# Fitting a nanobody to an acyl carrier protein

An exposed hydrophobic patch bordered by acidic side chains asks two things of a binder. It has to cover the oily surface closely, and it has to accommodate carboxylates that are already comfortable in water. That is the problem posed by this site on an acyl carrier protein from Bacillota.

The target sequence is: MNFEEKIISIIKNNTEGKNKDVTISTDIRKDLGIDSFDSLMVITALEDEFSIYIPDTDFEGINTVSDIIRLLLEKYPDLGEKSYD

The starting binder, a 125-residue nanobody, is: QVQLQESGGGLVQAGGSLRLSCAASGGTFSTLAMGWFRQAPGKEREFVAASFGSGGITYYADSVRGRFTISRDNAKNTVYLEMNSLKPEDTAVYYCAAVVRERRPGGRRSAEVFWGQGTQVTVSS

Backbone model:
Amino acid sequence: MNFEEKIISIIKNNTEGKNKDVTISTDIRKDLGIDSFDSLMVITALEDEFSIYIPDTDFEGINTVSDIIRLLLEKYPDLGEKSYD
Amino acid sequence: QVQLQESGGGLVQAGGSLRLSCAASGGTFSTLAMGWFRQAPGKEREFVAASFGSGGITYYADSVRGRFTISRDNAKNTVYLEMNSLKPEDTAVYYCAAVVRERRPGGRRSAEVFWGQGTQVTVSS
Repeated sequence: MNFEEKIISIIKNNTEGKNKDVTISTDIRKDLGIDSFDSLMVITALEDEFSIYIPDTDFEGINTVSDIIRLLLEKYPDLGEKSYD
Repeated sequence: QVQLQESGGGLVQAGGSLRLSCAASGGTFSTLAMGWFRQAPGKEREFVAASFGSGGITYYADSVRGRFTISRDNAKNTVYLEMNSLKPEDTAVYYCAAVVRERRPGGRRSAEVFWGQGTQVTVSS
């Protein structure tokens, strides 16, 4: 799967979004109903999958899946050029 | 292990105020996020407020925004919830929670949530 599909998969597996339509425009708090602590669990799952570090201060103003993708590619542009299982 | 100790709950009249405290002990606190959840009888536990890191990033549930204030003392690893203009709907057991994010052997990242035992807040009409 591509990078965007992998991000969506991680979000679905670490939230109650398994049975919901998750897209790049999905707001992780408003649309998925997750709290700020759930956001940290998603962040940690992303760090683990990609072997990266994401300070919690980087998530100020991050609301949608596309915001997450933009944040990650800004810091780690080569992630967008890989295939994921 | 991280241990969380709440205090400050009690009975208060509608319109009144309470201040909850939660002290964290044990573990490593360099990036500890702390917050408050509550659970009313017959309802699911719901998020109330959170304070991330030393930078003071805060989050509030819409139902408490403007009435509750979260703050922290990083030197004491203690978080506070100042509750004003209390309503009967705020009646619940309030739980302190902390997220510990850490690197595991082999370069893996993990996160674990630790919970306090809860403190009862009762708001009478």

Numbering runs sequentially along each chain and follows no antibody scheme. All structures and outcomes here come from computer prediction, so real binding may differ.

In the starting model, the nanobody's framework and CDR2 cover the target's D35, S36 and F37, while CDR3 reaches across L40, M41 and T44 to E47 and D48. Both chains have an F37, and I mark the nanobody's wherever it appears. At each step, a script makes one or two swaps in the best design so far, and the variant is compared with that design.

## Step 1: A97W

The nanobody's A97, at the base of CDR3, rests against the target's F37. Tryptophan here is predicted to impair binding severely. The model cannot place the variant reliably, so there are no new contacts to read. Probably a space that suits a methyl group has no room for an indole.

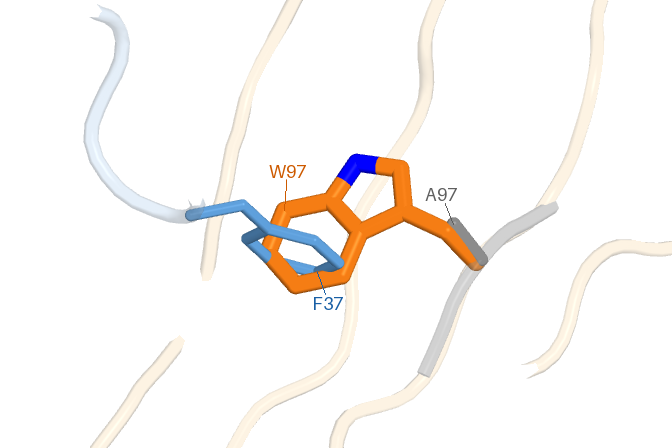
A97W beside the target's F37, with the old side chain in gray, the new one in orange and target residues in blue. The close-ups each come from a single predicted structure, whose polar contacts are dashed; the text follows the consensus of the predictions, so the two can differ.

## Step 2: R101Y+R109Q

In CDR3, R101 forms a salt bridge with the target's E47 and hydrogen bonds with T44 and the I54 backbone. R109 lies against the target's E47, D48 and Y53, making backbone-mediated hydrogen bonds to D48 and I52.

Predicted affinity is much lower, and no dependable pose emerges. Removing two positive charges from an acidic surface is a plausible cause, though their shares cannot be separated.

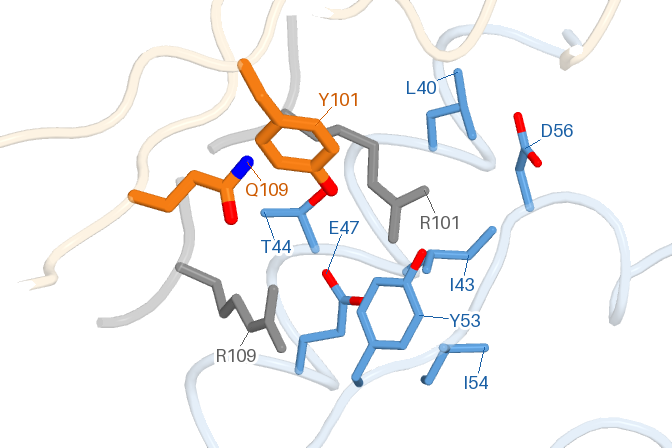
R101Y+R109Q with target residues including T44, E47, Y53 and I54.

## Step 3: F52N+R108V

The CDR2 residue F52 touches the target's S36, F37, L40 and D56, and R108 in CDR3 forms a salt bridge with D48. This pair is expected to reduce affinity sharply, and the binding geometry becomes uncertain. Losing either the aromatic cover or the charge pair could be responsible.

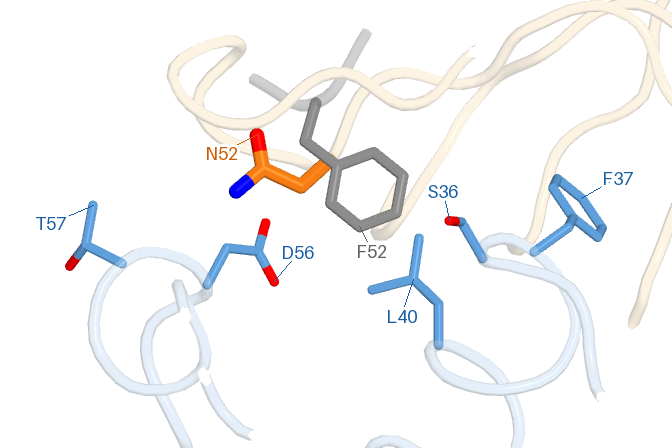
F52N among the target's S36, F37, L40, D56 and T57.

## Step 4: F52G+S110Y

Here F52 loses its whole side chain, while S110, a CDR3 residue that only grazes the target's T44, gains a ring. The variant is predicted to bind more weakly, with no trustworthy pose. Glycine would leave the target's L40 less covered, but the tyrosine's part is unknown.

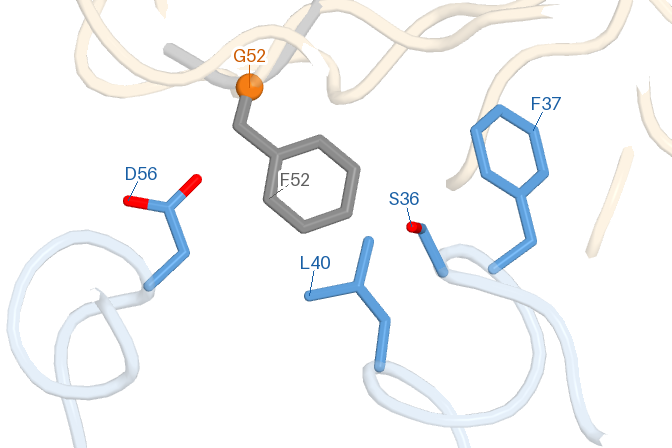
F52G with the target's S36, F37, L40 and D56.

## Step 5: F52Y

This swap adds a hydroxyl to the ring that lies over the target's S36, F37, L40 and D56. Predicted affinity is essentially unchanged, and F52 stays.

The tyrosine keeps S36, L40 and D56, gives up the target's F37 and hydrogen-bonds to the S36 backbone. Retaining the ring seems to preserve the fit, while the new bond may only replace one made with water.

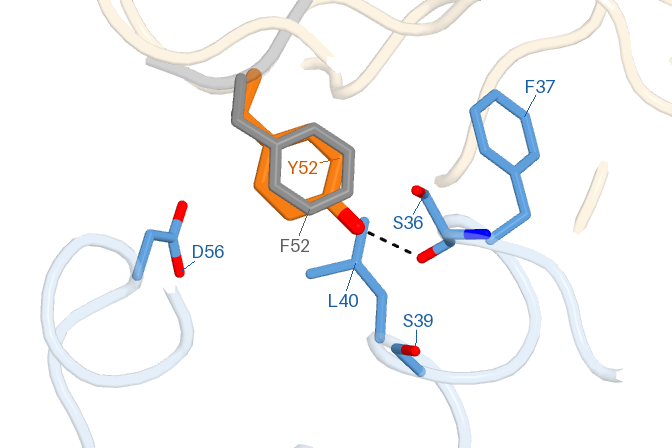
F52Y near the target's S36, F37, S39, L40 and D56.

## Step 6: V99L+R101G

V99 in CDR3 sits on the target's F37 and L40, and R101 engages T44, E47 and I54. Together these swaps are predicted to impair binding, and the model settles on no clear arrangement. Glycine removes a salt bridge and may loosen the loop, though leucine could also crowd the patch.

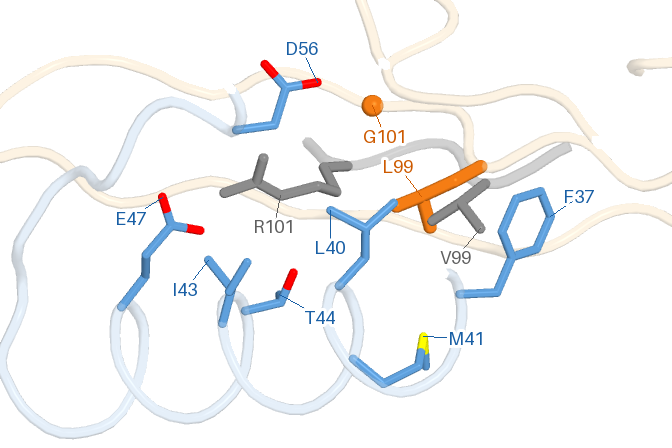
V99L+R101G with target residues including F37, L40, T44 and E47.

## Step 7: T28I+S54E

Neither T28 in CDR1 nor S54 in CDR2 makes lasting contact with the target. The pair is expected to enhance affinity, and it becomes the best design so far.

I28 still makes no steady contact. E54 hydrogen-bonds to the target's Y53 and the D56 backbone, despite sitting near D56's negative charge. The nanobody's R103 also joins the interface, pairing with E47, leaning on Y53 and taking over R101's bond to the I54 backbone. This network is the likeliest source of the gain, although neither swap is tested alone.

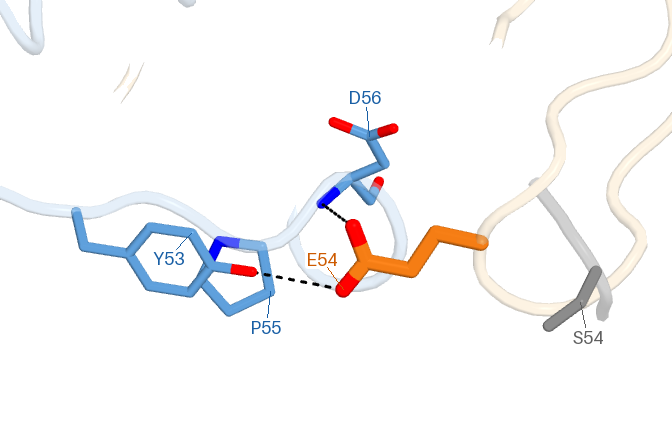
S54E beside the target's Y53, P55 and D56.

## Step 8: A98F+R108I

In CDR3, A98 just brushes the target's F37, and R108 holds its salt bridge to D48. The variant is predicted to bind far more weakly and cannot be positioned with confidence. A bulky ring at the loop's base, the missing charge, or both could explain it.

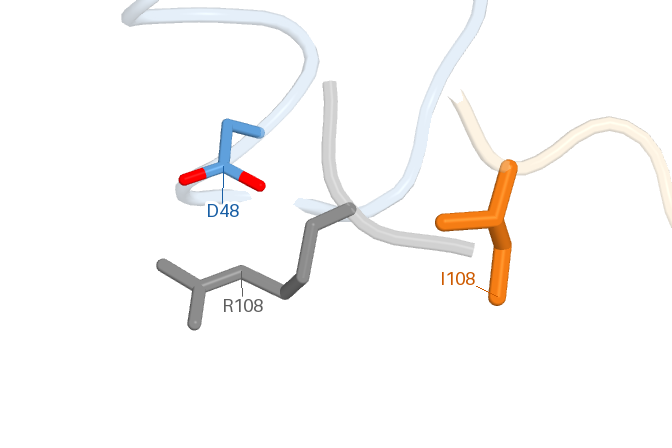
R108I next to the target's D48.

## Step 9: A98N

Now A98, with its faint contact to the target's F37, changes alone. Predicted affinity drops steeply, again without a reliable pose. Since both larger replacements, one oily and one polar, appear in much poorer variants, the position may simply need to stay small to support CDR3.

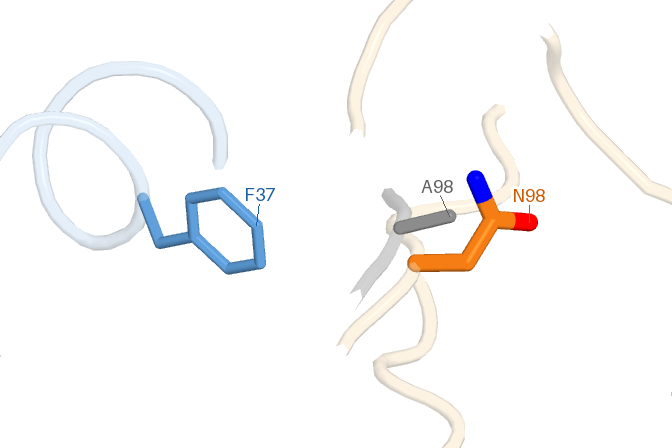
A98N near the target's F37.

## Step 10: Y59R+R103K

Y59 in CDR2 touches the target's S36, while R103 engages E47, Y53 and the I54 backbone. These swaps are expected to reduce affinity.

R59 still reaches S36 but approaches the target's positively charged R29. K103 holds no steady contact, and the nanobody's E54 loses its bond to Y53, although R109 gains a salt bridge to E47. Repulsion may contribute, as may lysine's inability to reproduce arginine's flat, multidentate tip.

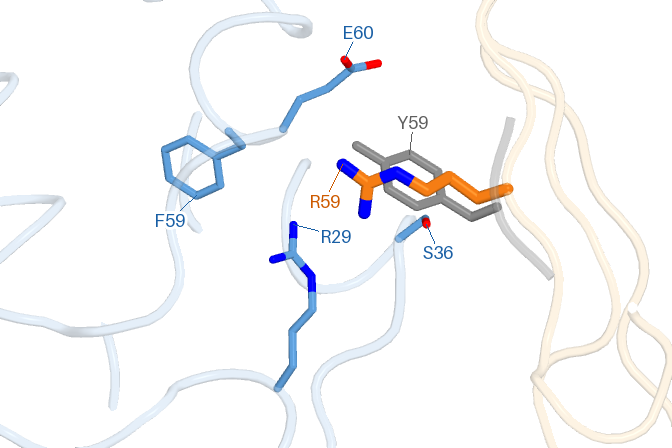
Y59R among the target's R29, S36, F59 and E60.

## Step 11: I57L+S110T

The CDR2 residue I57 rests on the target's T57, and S110 skims T44. The pair is predicted to improve binding, so both swaps are carried forward.

L57 spreads across the target's D56, T57 and E60, whereas T110 remains marginal. Leucine branches farther from the backbone than isoleucine, which may suit this surface, but the threonine could also be helping to shape CDR3.

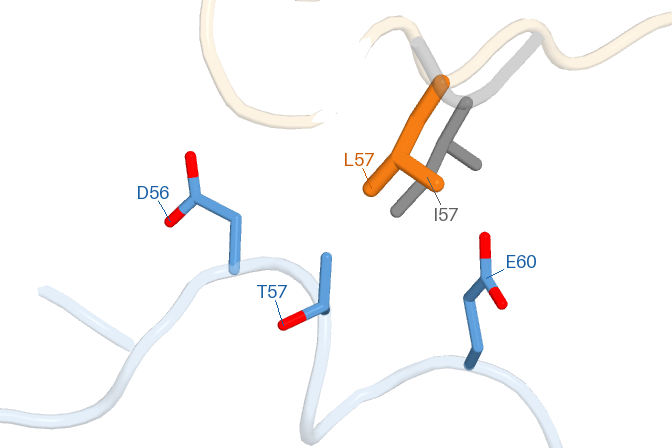
I57L against the target's D56, T57 and E60.

## Step 12: E54Y+A111T

E54 hydrogen-bonds to the target's Y53 and lies near D56, while A111 in CDR3 nestles against M41 and T44. Predicted affinity is far lower, and the pose is unresolved. Tyrosine may break the polar network, and a branched threonine may not fit where alanine does.

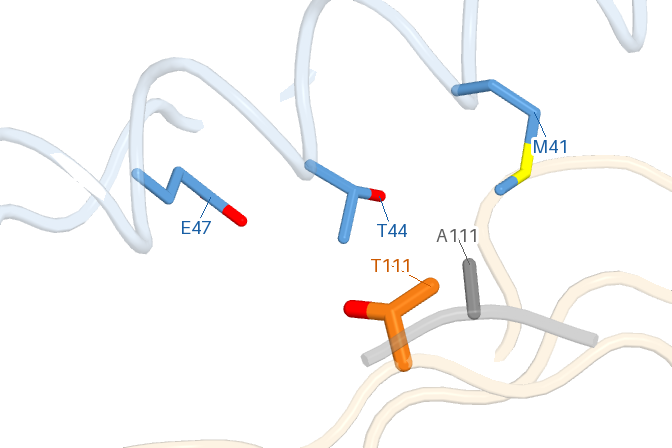
A111T beside the target's M41, T44 and E47.

## Step 13: G35L+E54L

G35, at the end of CDR1, scarcely reaches the target's F37, and E54 has its bond to Y53. The variant is predicted to bind more weakly.

L35 does contact the target's F37, but the nanobody's A50 loses that ring, and the nanobody's own F37 loses the target's D35. L54 finds no steady partner, and L57 slips off D56. Added bulk may be displacing existing contacts just as a hydrogen bond disappears.

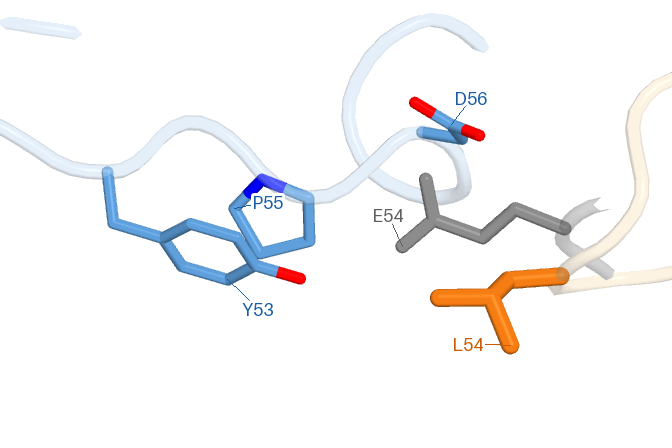
E54L with the target's Y53, P55 and D56.

## Step 14: G55R

G55 in CDR2 has only a glancing contact with the target's T57. Arginine here is predicted to impair binding. It lies against T57 but forms no salt bridge, and the nanobody's L57 loses D56. The loop may depend on glycine's backbone freedom, and positive charge without a partner seems to offer little in return.

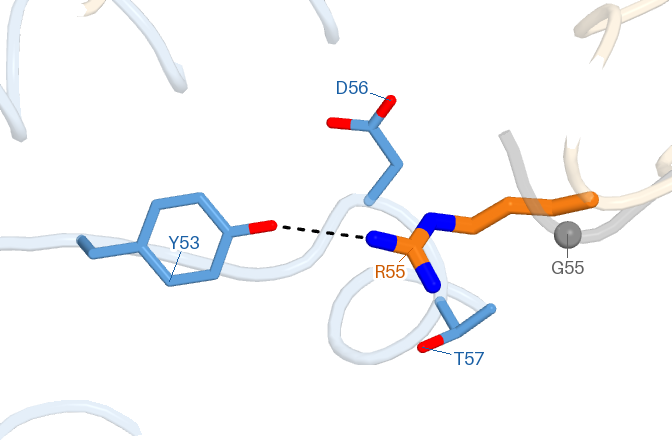
G55R near the target's Y53, D56 and T57.

## Step 15: R103L+V113I

R103 now forms salt bridges with the target's E47 and D56, alongside its Y53 and I54 contacts. V113, late in CDR3, touches the target's F37 and M41. The pair is expected to reduce affinity greatly.

L103 drops out of the interface, and I113 keeps only M41. The nanobody's R101 recovers its bond to the I54 backbone, but L57 loses D56. As with lysine, the replacement at 103 makes none of arginine's contacts, a likely cause even though V113I may contribute.

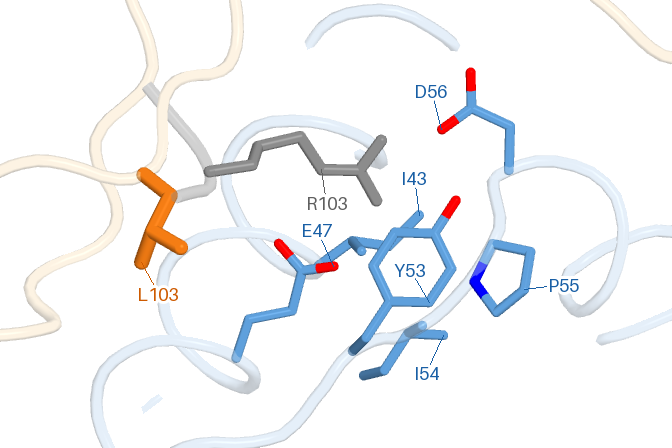
R103L with target residues including E47, Y53, I54 and D56.

## Step 16: E54S+R109L

E54, bonded to the target's Y53, reverts to serine. R109 lies along the target's E47, D48 and S51, with a hydrogen bond from its backbone to D48. Predicted affinity is much lower.

S54 makes no steady contact. L109 keeps the backbone bond and touches T44 and D48, yet the nanobody's R101 loses T44, Y59 loses S36 and L57 loses D56. Such scattered losses suggest that the binder sits differently, which a new contact from its A33 to the target's F37 does not offset.

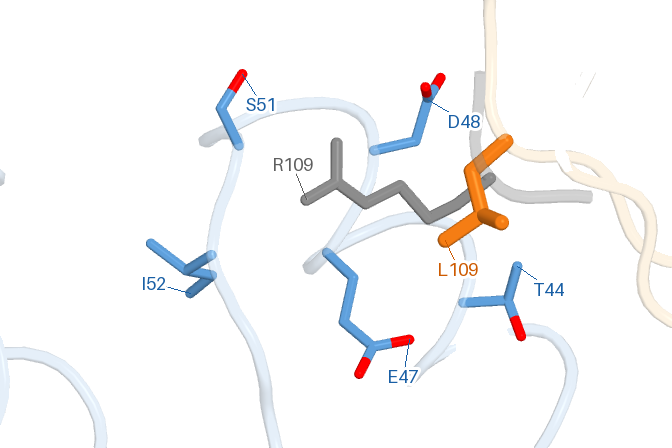
R109L among the target's T44, E47, D48, S51 and I52.

## Step 17: A97D+R108I

A97 touches the target's F37, and R108 pairs with D48. This combination is predicted to impair binding heavily, leaving no credible pose. Aspartate puts a charge against a hydrophobic ring while isoleucine removes a salt bridge, and either could be costly.

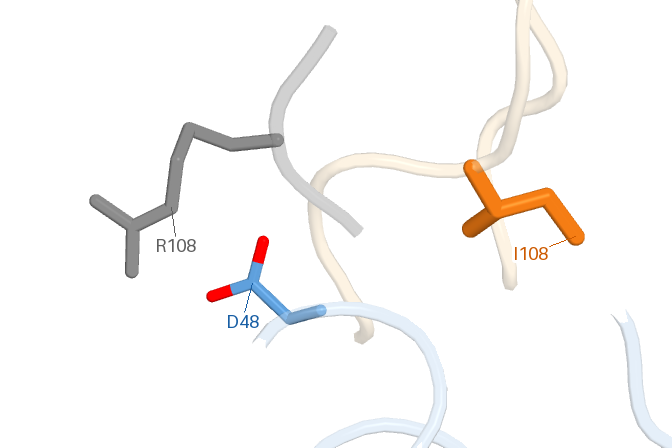
R108I alongside the target's D48.

## Step 18: G53A

G53 in CDR2 has no persistent contact with the target. With alanine, the nanobody is predicted to bind more tightly, and the swap is kept.

A53 makes no steady contact either, but its neighbor E54 regains a hydrogen bond to the target's D56 backbone. The effect is presumably indirect: alanine restricts the backbone and may hold the loop in a useful shape.

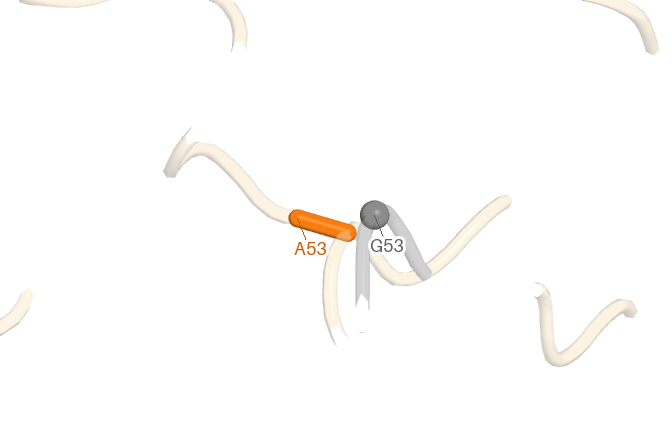
G53A, with no target residue close enough to be drawn.

## Step 19: F52Y+R104L

F52 covers the target's S36, L40 and D56, while R104 in CDR3 has no steady partner. The pair is expected to reduce affinity.

Y52 again bonds to the S36 backbone, and L104 makes no steady contact. The nanobody's R103 loses its salt bridge to E47, V99 loses M41 and L57 loses D56, though R101 regains the I54 backbone. F52Y alone was neutral in an earlier background, so suspicion falls on R104L, perhaps through loop shape or overall charge, but that remains unproven.

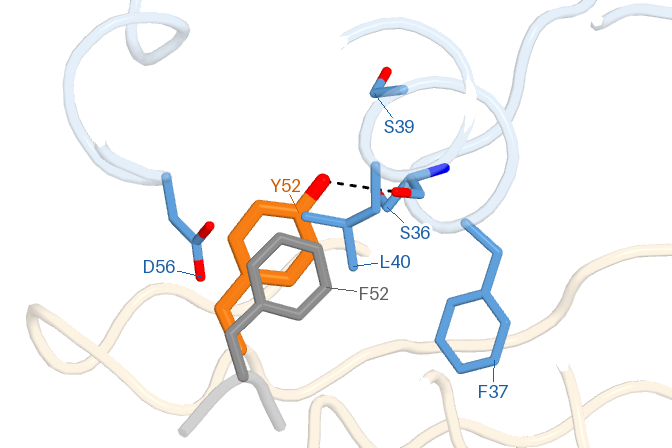
F52Y with the target's S36, F37, S39, L40 and D56.

## The resulting design

The best design overall comes from step 18 and carries T28I+G53A+S54E+I57L+S110T. Its predicted affinity is far higher than that of the starting nanobody, and confidence in its modelled interface is moderate.

Its sequence is: QVQLQESGGGLVQAGGSLRLSCAASGGIFSTLAMGWFRQAPGKEREFVAASFAEGGLTYYADSVRGRFTISRDNAKNTVYLEMNSLKPEDTAVYYCAAVVRERRPGGRRTAEVFWGQGTQVTVSS

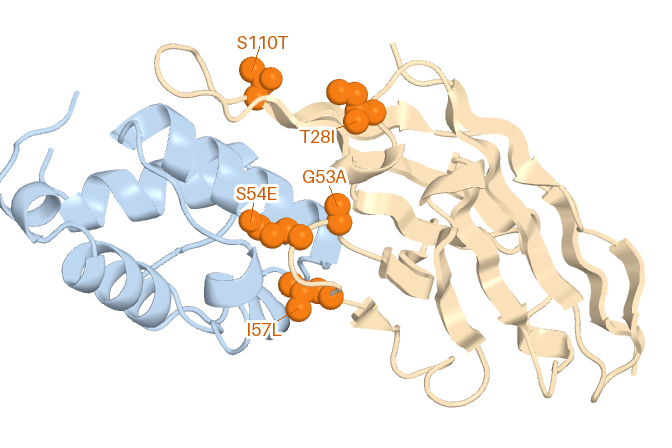
The whole final complex, with the target in pale blue, the binder in pale orange and side chains that differ from the start as orange spheres.

## What this target wants from a binder

Over the target's F37, L40 and M41, the predictions favor a close fit of compact hydrophobic side chains: the nanobody's A50, A97, V99, A111 and V113. Aromatic residues at binder positions 37, 47, 52 and 59 line the neighboring surface around the target's D35 and S36. Single swaps argue for keeping A97 and A98 small.

Along the target's E47, D48 and D56, the models favor arginine. The nanobody's R101, R103 and R108 supply salt bridges, and R109 adds packing and a backbone hydrogen bond. Every variant that replaces one of them has lower predicted affinity, although each also carries a second swap.

Near the target's Y53 through E60, the favored CDR2 has alanine at 53, a hydrogen-bonding glutamate at 54, glycine at 55 and leucine at 57. The predictions discourage bulk beside the target's F37, the loss of paired arginines, and new positive charge that finds no acid or lands near the target's R29.